Target, the cold shock-like protein CspA: MSTQTGIVKWFNDSKGFGFITPDGGGADLFAHFQDIQSTGFKSLAENQRVSFDRGTGPKGEKATNIRPL

Starting nanobody (VHH), numbered sequentially rather than by an antibody scheme: EVQLVESGGGLVQAGGSLRLSCAASGFTLSNAIVDWYRQAPGKQRVVVASIFPGYSPTYSNSVKGRFTISRDNAKNTVYLQMNSLKPEDTAVYYCAAEEPSPERKIPDEYWGQGTQVTVSS

Here is the predicted structure of the unmutated complex.
């Protein structure tokens, strides 16, 4: 499974979700705190670079295995 | 017109159970993030449980192990099963729903009117 990269468009800490804009183009991907690979508080910063895998969610593609770069 | 209607609240003795329902019309809950909030007298409204398809439900520490959130898509309804109730669970309980969108960082949630839960000692 190929790891992709992108930039966090926004992430709402209170709701635990946001969206990632993939470097390769296409639609923004849903990002959920449960998919963040972290041992602490699971959150992302706006404009943070991340790596991720693509997955399928209820409304289309999502980012999984999300790691801050 | 979107409506969320909570029901199932009431007066119950400590240690008892209640099941709250949140029924939606004009909005499909199967693709939404649905939260149960509660507001105790004189306190801020806080989330107690959250459900979103494809993800594990989440719970506040104060209700973990006692409350269970679930969804019945055929009835377009979300439930909160509340067991081992304590007087500190006394509050108005609200359901709120949102469909995520990449263009909207600030939540634009639909809210119900709330249902009162009173737990007596």
């Amino acid at each position: 499974m190929s790891t992709q990269t992108g930039i966090v468009k926004w992430f709402n800490d209170s709701k635990g979700f946001g969206f990632i804009t993939p470097d390769g183009g296409g639609a923004d991907l849903f990002a959920h705190f449960q998919d963040i690979q972290s041992t602490g508080f699971k959150s992302l910063a706006e404009n943070q670079r991340v790596s991720f895998d693509r997955g399928t969610g209820p409304k289309g593609e999502k980012a999984t295995n999300i790691r801050p770069l | 017109e979107v409506q969320l209607v909570e029901s199932g609240g009431g007066l119950v003795q400590a240690g008892g159970s209640l099941r709250l329902s949140c029924a939606a019309s004009g909005f499909t809950l199967s693709n939404a993030i649905v939260d149960w909030y509660r507001q105790a007298p004189g306190k801020q409204r806080v989330v107690v449980a959250s459900i979103f398809p494809g993800y594990s439900p989440t719970y506040s520490n104060s209700v973990k192990g006692r409350f269970t959130i679930s969804r019945d898509n055929a009835k377009n309804t979300v439930y909160l099963q509340m067991n081992s109730l304590k007087p500190e669970d006394t509050a108005v309980y609200y359901c709120a729903a949102e469909e995520p969108s990449p263009e909207r960082k600030i939540p634009d949630e639909y809210w119900g009117q709330g249902t009162q839960v009173t737990v007596s000692s």

The site on CspA centers on strands bearing Trp10, Phe17, Phe19, Phe30 and His32. Nearby, the target presents a short helix, Phe33 to Asp35, and loops carrying Lys15, Pro58 and Lys59. All structures and binding outcomes here are computed, not measured. Each variant is built from and compared with the reference, the best design so far, and substitutions are always in the binder.

What happens with Ile33Met in CDR1 and Arg104Asn and Lys105Pro in CDR3?

Prediction: The effect is neutral, and the starting design remains the reference. Met33 keeps the contact with target Phe17 and adds target Lys15, while position 104 still only grazes target Trp10. Pro105 gives up a salt bridge to target Glu46 but retains the packing on target Trp10 and the backbone hydrogen bond to target Asn12.

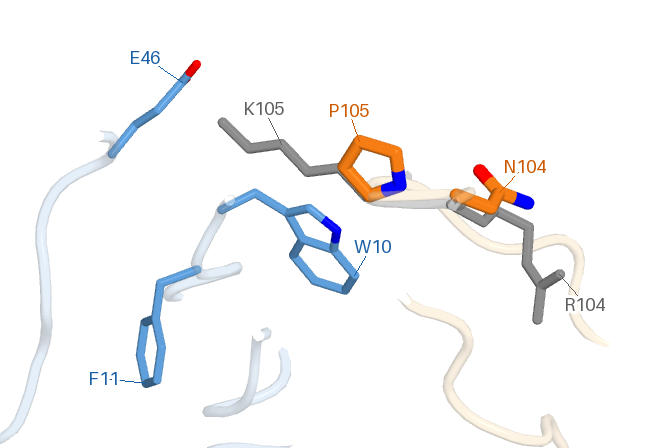
Lys105Pro and Arg104Asn near target Trp10, Phe11 and Glu46, with old side chains gray, new ones orange and target residues blue. Here and below, any dashes link polar atoms that lie close in one sampled model; some don't hold up in repeat predictions, and the text doesn't count them.

How does Tyr55Asn in CDR2 fare alongside Pro100Tyr and Pro107His in CDR3?

Prediction: This variant is expected to be a far weaker binder. In the reference, Tyr55 lies against target Phe30, His32, Gln34 and Lys62, Pro100 covers target Phe17, Phe19 and Phe30, and Pro107 meets target Lys15. The variant cannot be placed reliably, so disrupted packing is only a plausible cause.

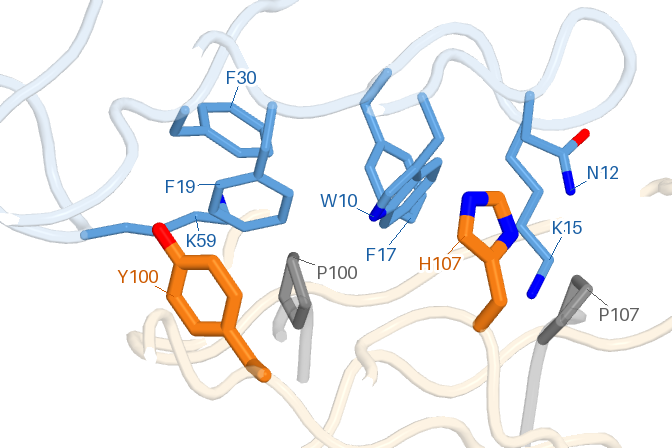
Pro100Tyr and Pro107His, with target residues including Lys15, Phe17, Phe19 and Phe30.

What about Ser56Gln in CDR2 with Pro102Met and Arg104Ile in CDR3?

Prediction: The effect is negative, and no dependable binding geometry emerges. Before the change, Ser56 and Pro102 make backbone hydrogen bonds to target Gln34 and Trp10, respectively, and Pro102 rests on target Phe19 and Asp28. The new side chains may disturb the loop shapes behind these contacts.

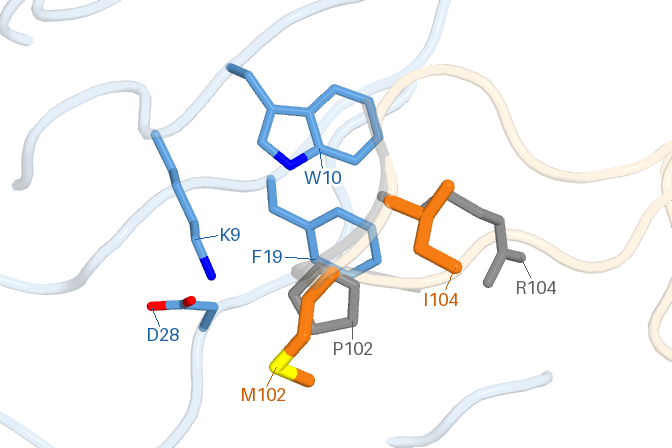
Pro102Met and Arg104Ile beside target Lys9, Trp10, Phe19 and Asp28.

Suppose the binder takes Asp35Tyr in CDR1, plus Tyr55Ser and Pro100Leu?

Prediction: A weaker binder is expected. The variant removes binder Asp35, which forms a salt bridge with target Lys15, and both rings that meet target Phe30. Serine is probably too short to copy the hydrogen bonds from Tyr55 to target Asp35 and Lys62, though the new contacts are too uncertain to read.

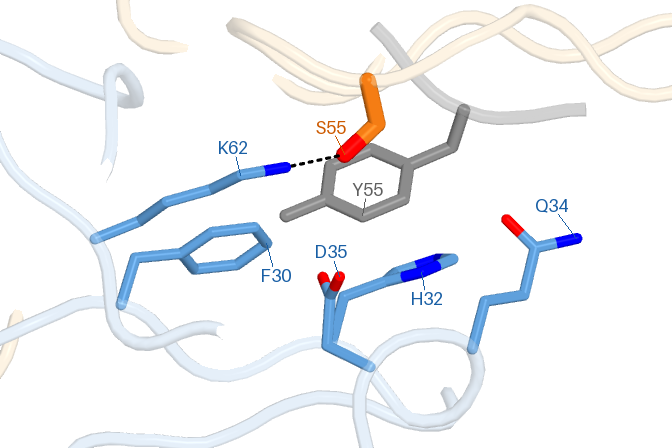
Tyr55Ser among target Phe30, His32, Gln34, Asp35 and Lys62.

What follows from Ser30Arg in CDR1 with Glu98Phe and Ser101Thr in CDR3?

Prediction: The effect is positive, and this variant becomes the reference. Phe98 trades a salt bridge with target Lys15 for packing against that lysine, and still contacts target Phe17. An aromatic ring plausibly suits both the lysine's hydrocarbon stem and the neighboring ring. Arg30 makes no lasting contact and Thr101 hardly any. Elsewhere, framework Tyr37 gains a hydrogen bond to target Lys15 as Pro107 leaves it, so the gain may have several sources.

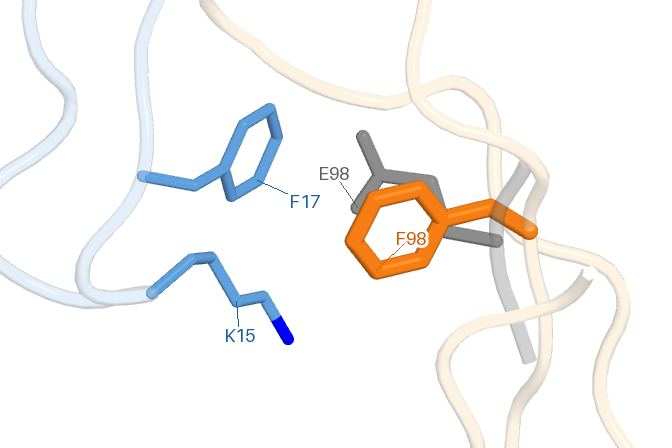
Glu98Phe next to target Lys15 and Phe17.

Does Ala32Met in CDR1 matter on its own?

Prediction: Binding is expected to stay about the same, and the reference stands. Neither side chain holds a contact with the target. Binder Phe52 shifts from target Pro58 to target Phe17 and His32, while binder Ile33 loses target Phe17, changes that may offset each other.

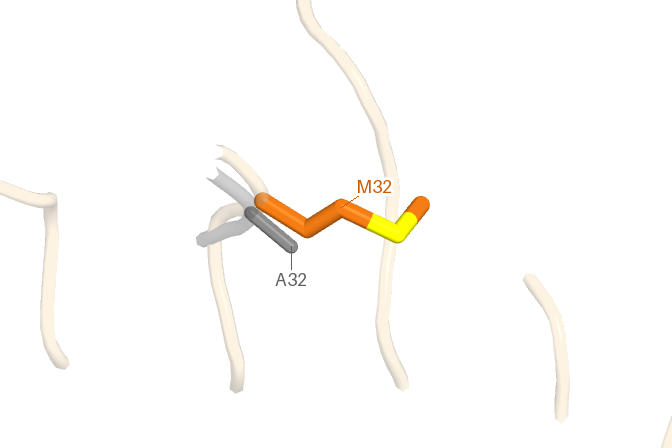
Ala32Met, with no target residue close enough to draw.

How do Ile33Thr, Asp35Lys and Phe98Glu act together?

Prediction: The effect is strongly negative, with no trustworthy placement on the target. The substitutions replace two nonpolar partners of target Phe17 and put a positive charge where binder Asp35 pairs with target Lys15. Repulsion is a reasonable suspect, especially since the starting design accommodates Glu98.

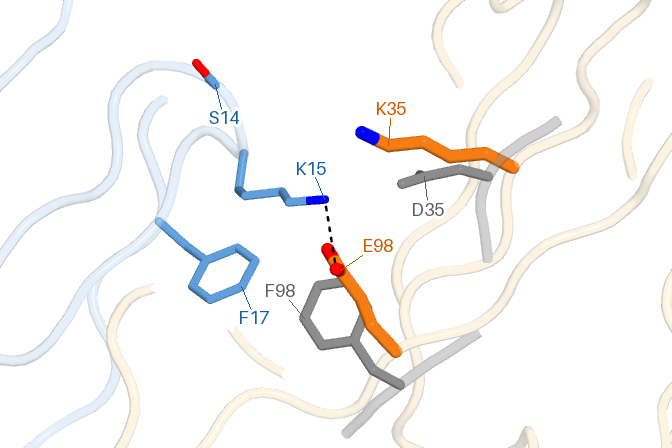
Phe98Glu and Asp35Lys near target Ser14, Lys15 and Phe17.

And Phe98Val alone?

Prediction: The variant is expected to be a weaker binder. Valine keeps neither of the ring's contacts, with target Lys15 or Phe17. Since both glutamate and phenylalanine reach these residues, position 98 appears to need length, and hydrophobicity alone is not enough.

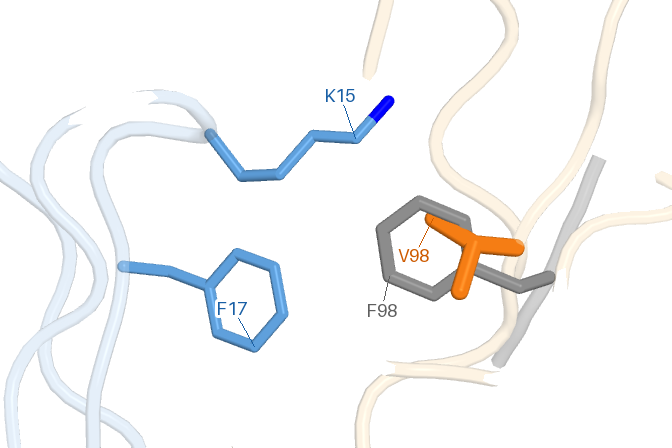
Phe98Val with target Lys15 and Phe17.

What comes of Asn31Val in CDR1, combined with Ala32Met and Thr101Ser?

Prediction: A stronger binder is expected, and all three substitutions pass into the new reference. Where Asn31 touches target Pro58, Val31 lies against both Pro58 and Lys59 of that loop, whose hydrocarbon portions should suit a nonpolar partner. Met32 has no stable contact, and Ser101 stays marginal. Binder Phe52 shifts as it does with Ala32Met alone, and Pro107 regains target Lys15. Val31 is a plausible contributor, but no variant isolates it.

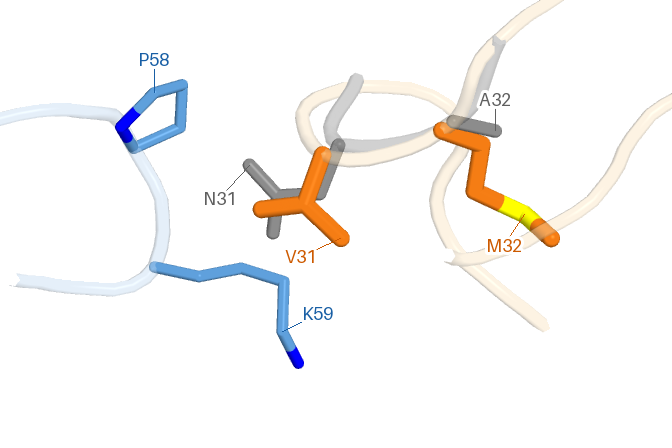
Asn31Val and Ala32Met by target Pro58 and Lys59.

Where do Ser56Pro, Ser101Thr and Lys105Pro lead?

Prediction: The effect is negative. Pro56 loses the backbone hydrogen bond to target Gln34, and Tyr55 also slips off that residue. Pro105 keeps its hydrogen bond to target Asn12 but no longer packs there, while Thr101 changes little. Proline lacks an amide hydrogen and restricts the backbone, which may fit poorly at position 56.

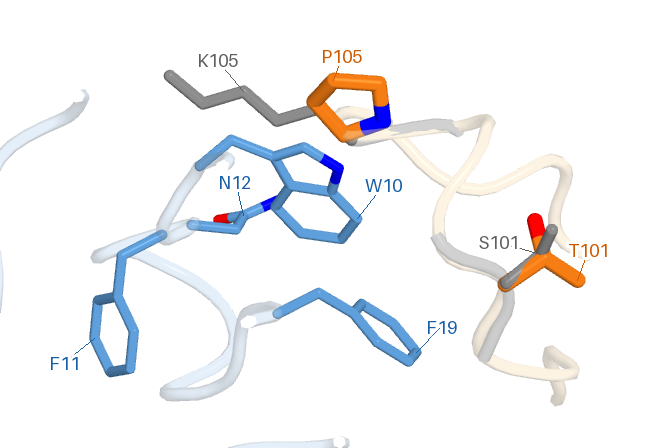
Lys105Pro and Ser101Thr alongside target Trp10, Phe11, Asn12 and Phe19.

What if Arg30Asn and Pro100Gly accompany Thr58Asn in CDR2?

Prediction: This is expected to be a weaker binder. Asn58 preserves the contact with target Phe33, and position 30 has little to lose. Gly100, however, only brushes target Phe17 and Phe19 and leaves target Phe30, and binder Val31, Glu99 and Pro107 each lose some packing. Removing the proline ring probably costs both nonpolar surface and loop rigidity.

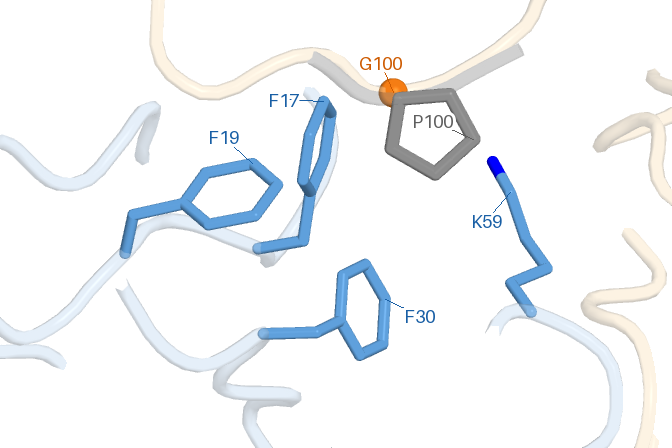
Pro100Gly facing target Phe17, Phe19, Phe30 and Lys59.

How does the binder respond to Phe52Leu and Tyr55Arg in CDR2, with Ser101Met?

Prediction: The effect is large and negative. In the reference, Phe52 and Tyr55 both press against target Phe30 and His32. Leucine and arginine may be poor replacements for rings on this aromatic surface, although the variant has no reliable modeled position to confirm it.

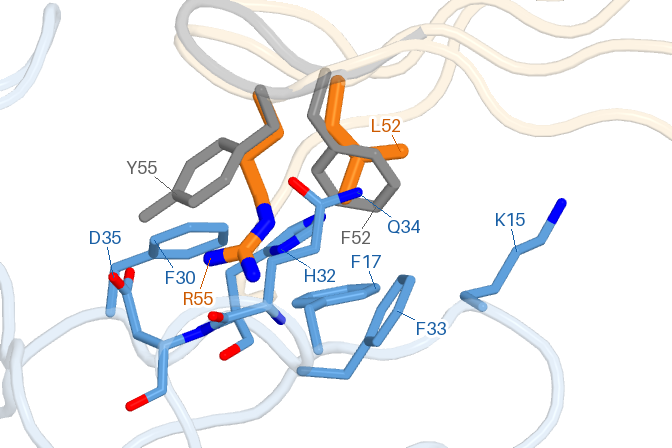
Tyr55Arg and Phe52Leu laid onto the reference's pose, near target residues including Phe17, Phe30, His32 and Asp35.

What does Pro102Tyr do by itself?

Prediction: It is expected to make a weaker binder. Tyrosine keeps the backbone hydrogen bond to target Trp10 and the packing on target Phe19, but loses target Asp28. Binder Val31 and Pro107 also lose contacts, suggesting that compact proline helps seat the wider interface.

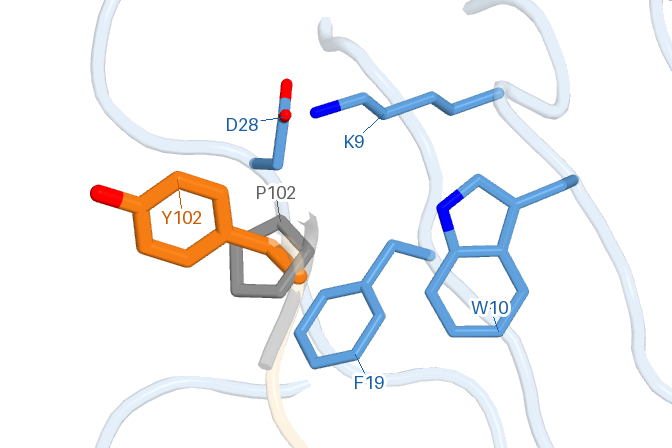
Pro102Tyr with target Lys9, Trp10, Phe19 and Asp28.

What is the result of Arg30Pro, Ser101Met and Pro107Asp?

Prediction: A far weaker binder is expected. Asp107 forms no salt bridge with target Lys15 and forfeits the proline's packing there. Pro30 and Met101 only skim the target, while binder Phe52 moves off target Phe17 and His32. Altered loop shapes may contribute, but the contacts do not fully explain so large a drop.

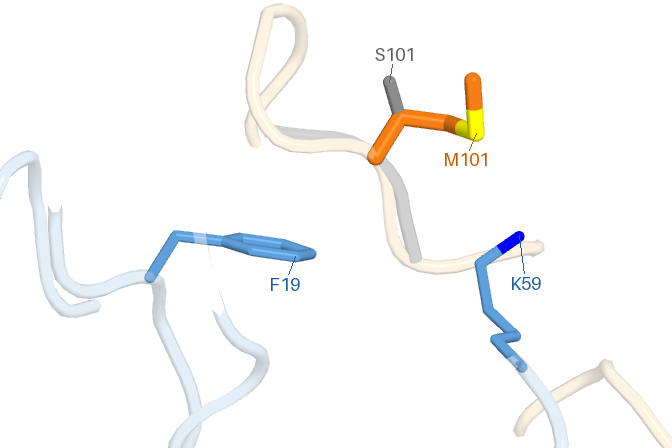
Ser101Met near target Phe19 and Lys59.

How about Asp35Glu, Pro100Phe and Lys105Thr?

Prediction: The effect is strongly negative. Glu35 keeps the salt bridge to target Lys15, and Phe100 retains the proline's aromatic partners while adding packing and a backbone hydrogen bond at target Lys59. Yet Glu99 loses its salt bridge to that lysine, Phe98 leaves target Phe17, and Thr105 lets go of target Asn12. The larger ring may win its contacts at its neighbors' expense.

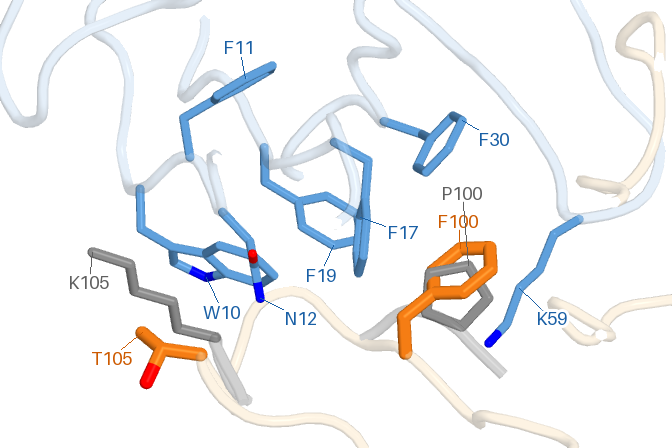
Pro100Phe and Lys105Thr, with target residues including Trp10, Asn12, Phe17, Phe30 and Lys59.

Does Ile33Val make a difference?

Prediction: The effect is positive, and Val33 joins the reference. At this stage neither isoleucine nor valine stays in contact with the target, but binder Pro107 gains packing on target Phe17. The smaller side chain may let CDR3 settle closer, an indirect effect that the contacts only suggest.

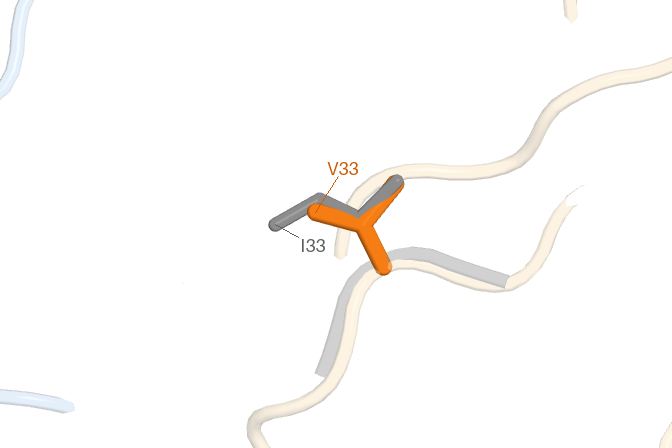
Ile33Val, with no target residue near enough to show.

What does Ser101Thr do without other substitutions?

Prediction: Essentially no change is expected, so serine stays. Both residues lightly touch target Trp10 and Phe19. Binder Pro102 loses a backbone hydrogen bond to target Lys9, with no evident cost.

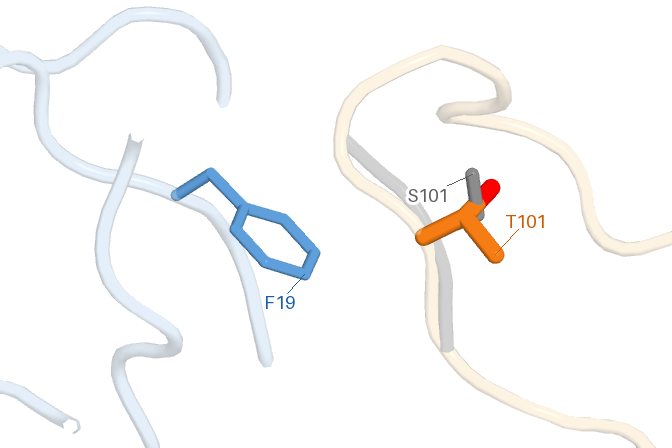
Ser101Thr beside target Phe19.

How does Glu109Tyr in CDR3 fare?

Prediction: The effect is neutral, and the reference keeps Glu109. A hydrogen bond replaces the salt bridge to target Lys15, and binder Tyr37 and Pro107 lose their contacts with that lysine. The remaining salt bridge from binder Asp35 may explain the tolerance.

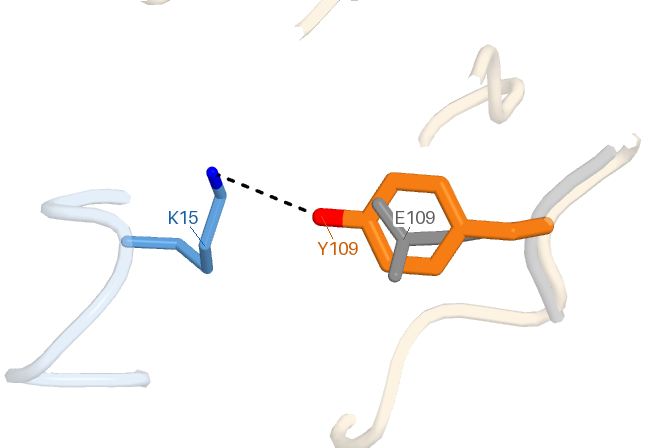
Glu109Tyr next to target Lys15.

The best design overall carries Ser30Arg, Asn31Val, Ala32Met, Ile33Val and Glu98Phe, with position 101 back at serine. It is expected to be a far stronger binder than the start, and its modeled interface is moderately confident.

Final sequence: EVQLVESGGGLVQAGGSLRLSCAASGFTLRVMVVDWYRQAPGKQRVVVASIFPGYSPTYSNSVKGRFTISRDNAKNTVYLQMNSLKPEDTAVYYCAAFEPSPERKIPDEYWGQGTQVTVSS

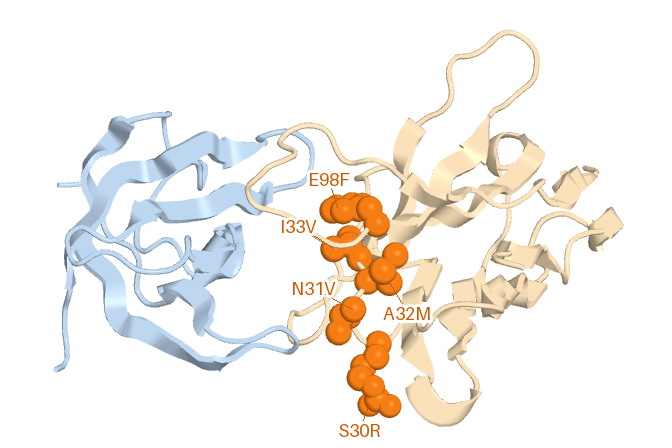
The whole final complex, with the target pale blue, the binder pale orange and side chains that differ from the start as orange spheres.

Against CspA, the predictions favor rings over the aromatic face: binder Phe52 and Tyr55 around target Phe30 and His32, Phe98 and Pro107 at target Lys15 and Phe17, and compact Pro100 and Pro102 over target Phe19. Single substitutions support Phe98, Pro102 and the small Val33 just off the interface. The other preferences, including nonpolar Val31 against target Pro58 and Lys59, rest on combined changes.

Around this core, the favored design pairs binder Asp35 with target Lys15 and Glu99 with target Lys59, and keeps backbone hydrogen bonds from Ser56, Pro102 and Lys105. Position 101 accepts serine or threonine, and position 109 glutamate or tyrosine. The predictions disfavor a short side chain at binder position 98 and a bulky one at 102. With less certainty about individual causes, they also disfavor removing the CDR2 aromatics, replacing Pro100 or Pro107, and giving the binder a proline at 56 or a positive charge at 35.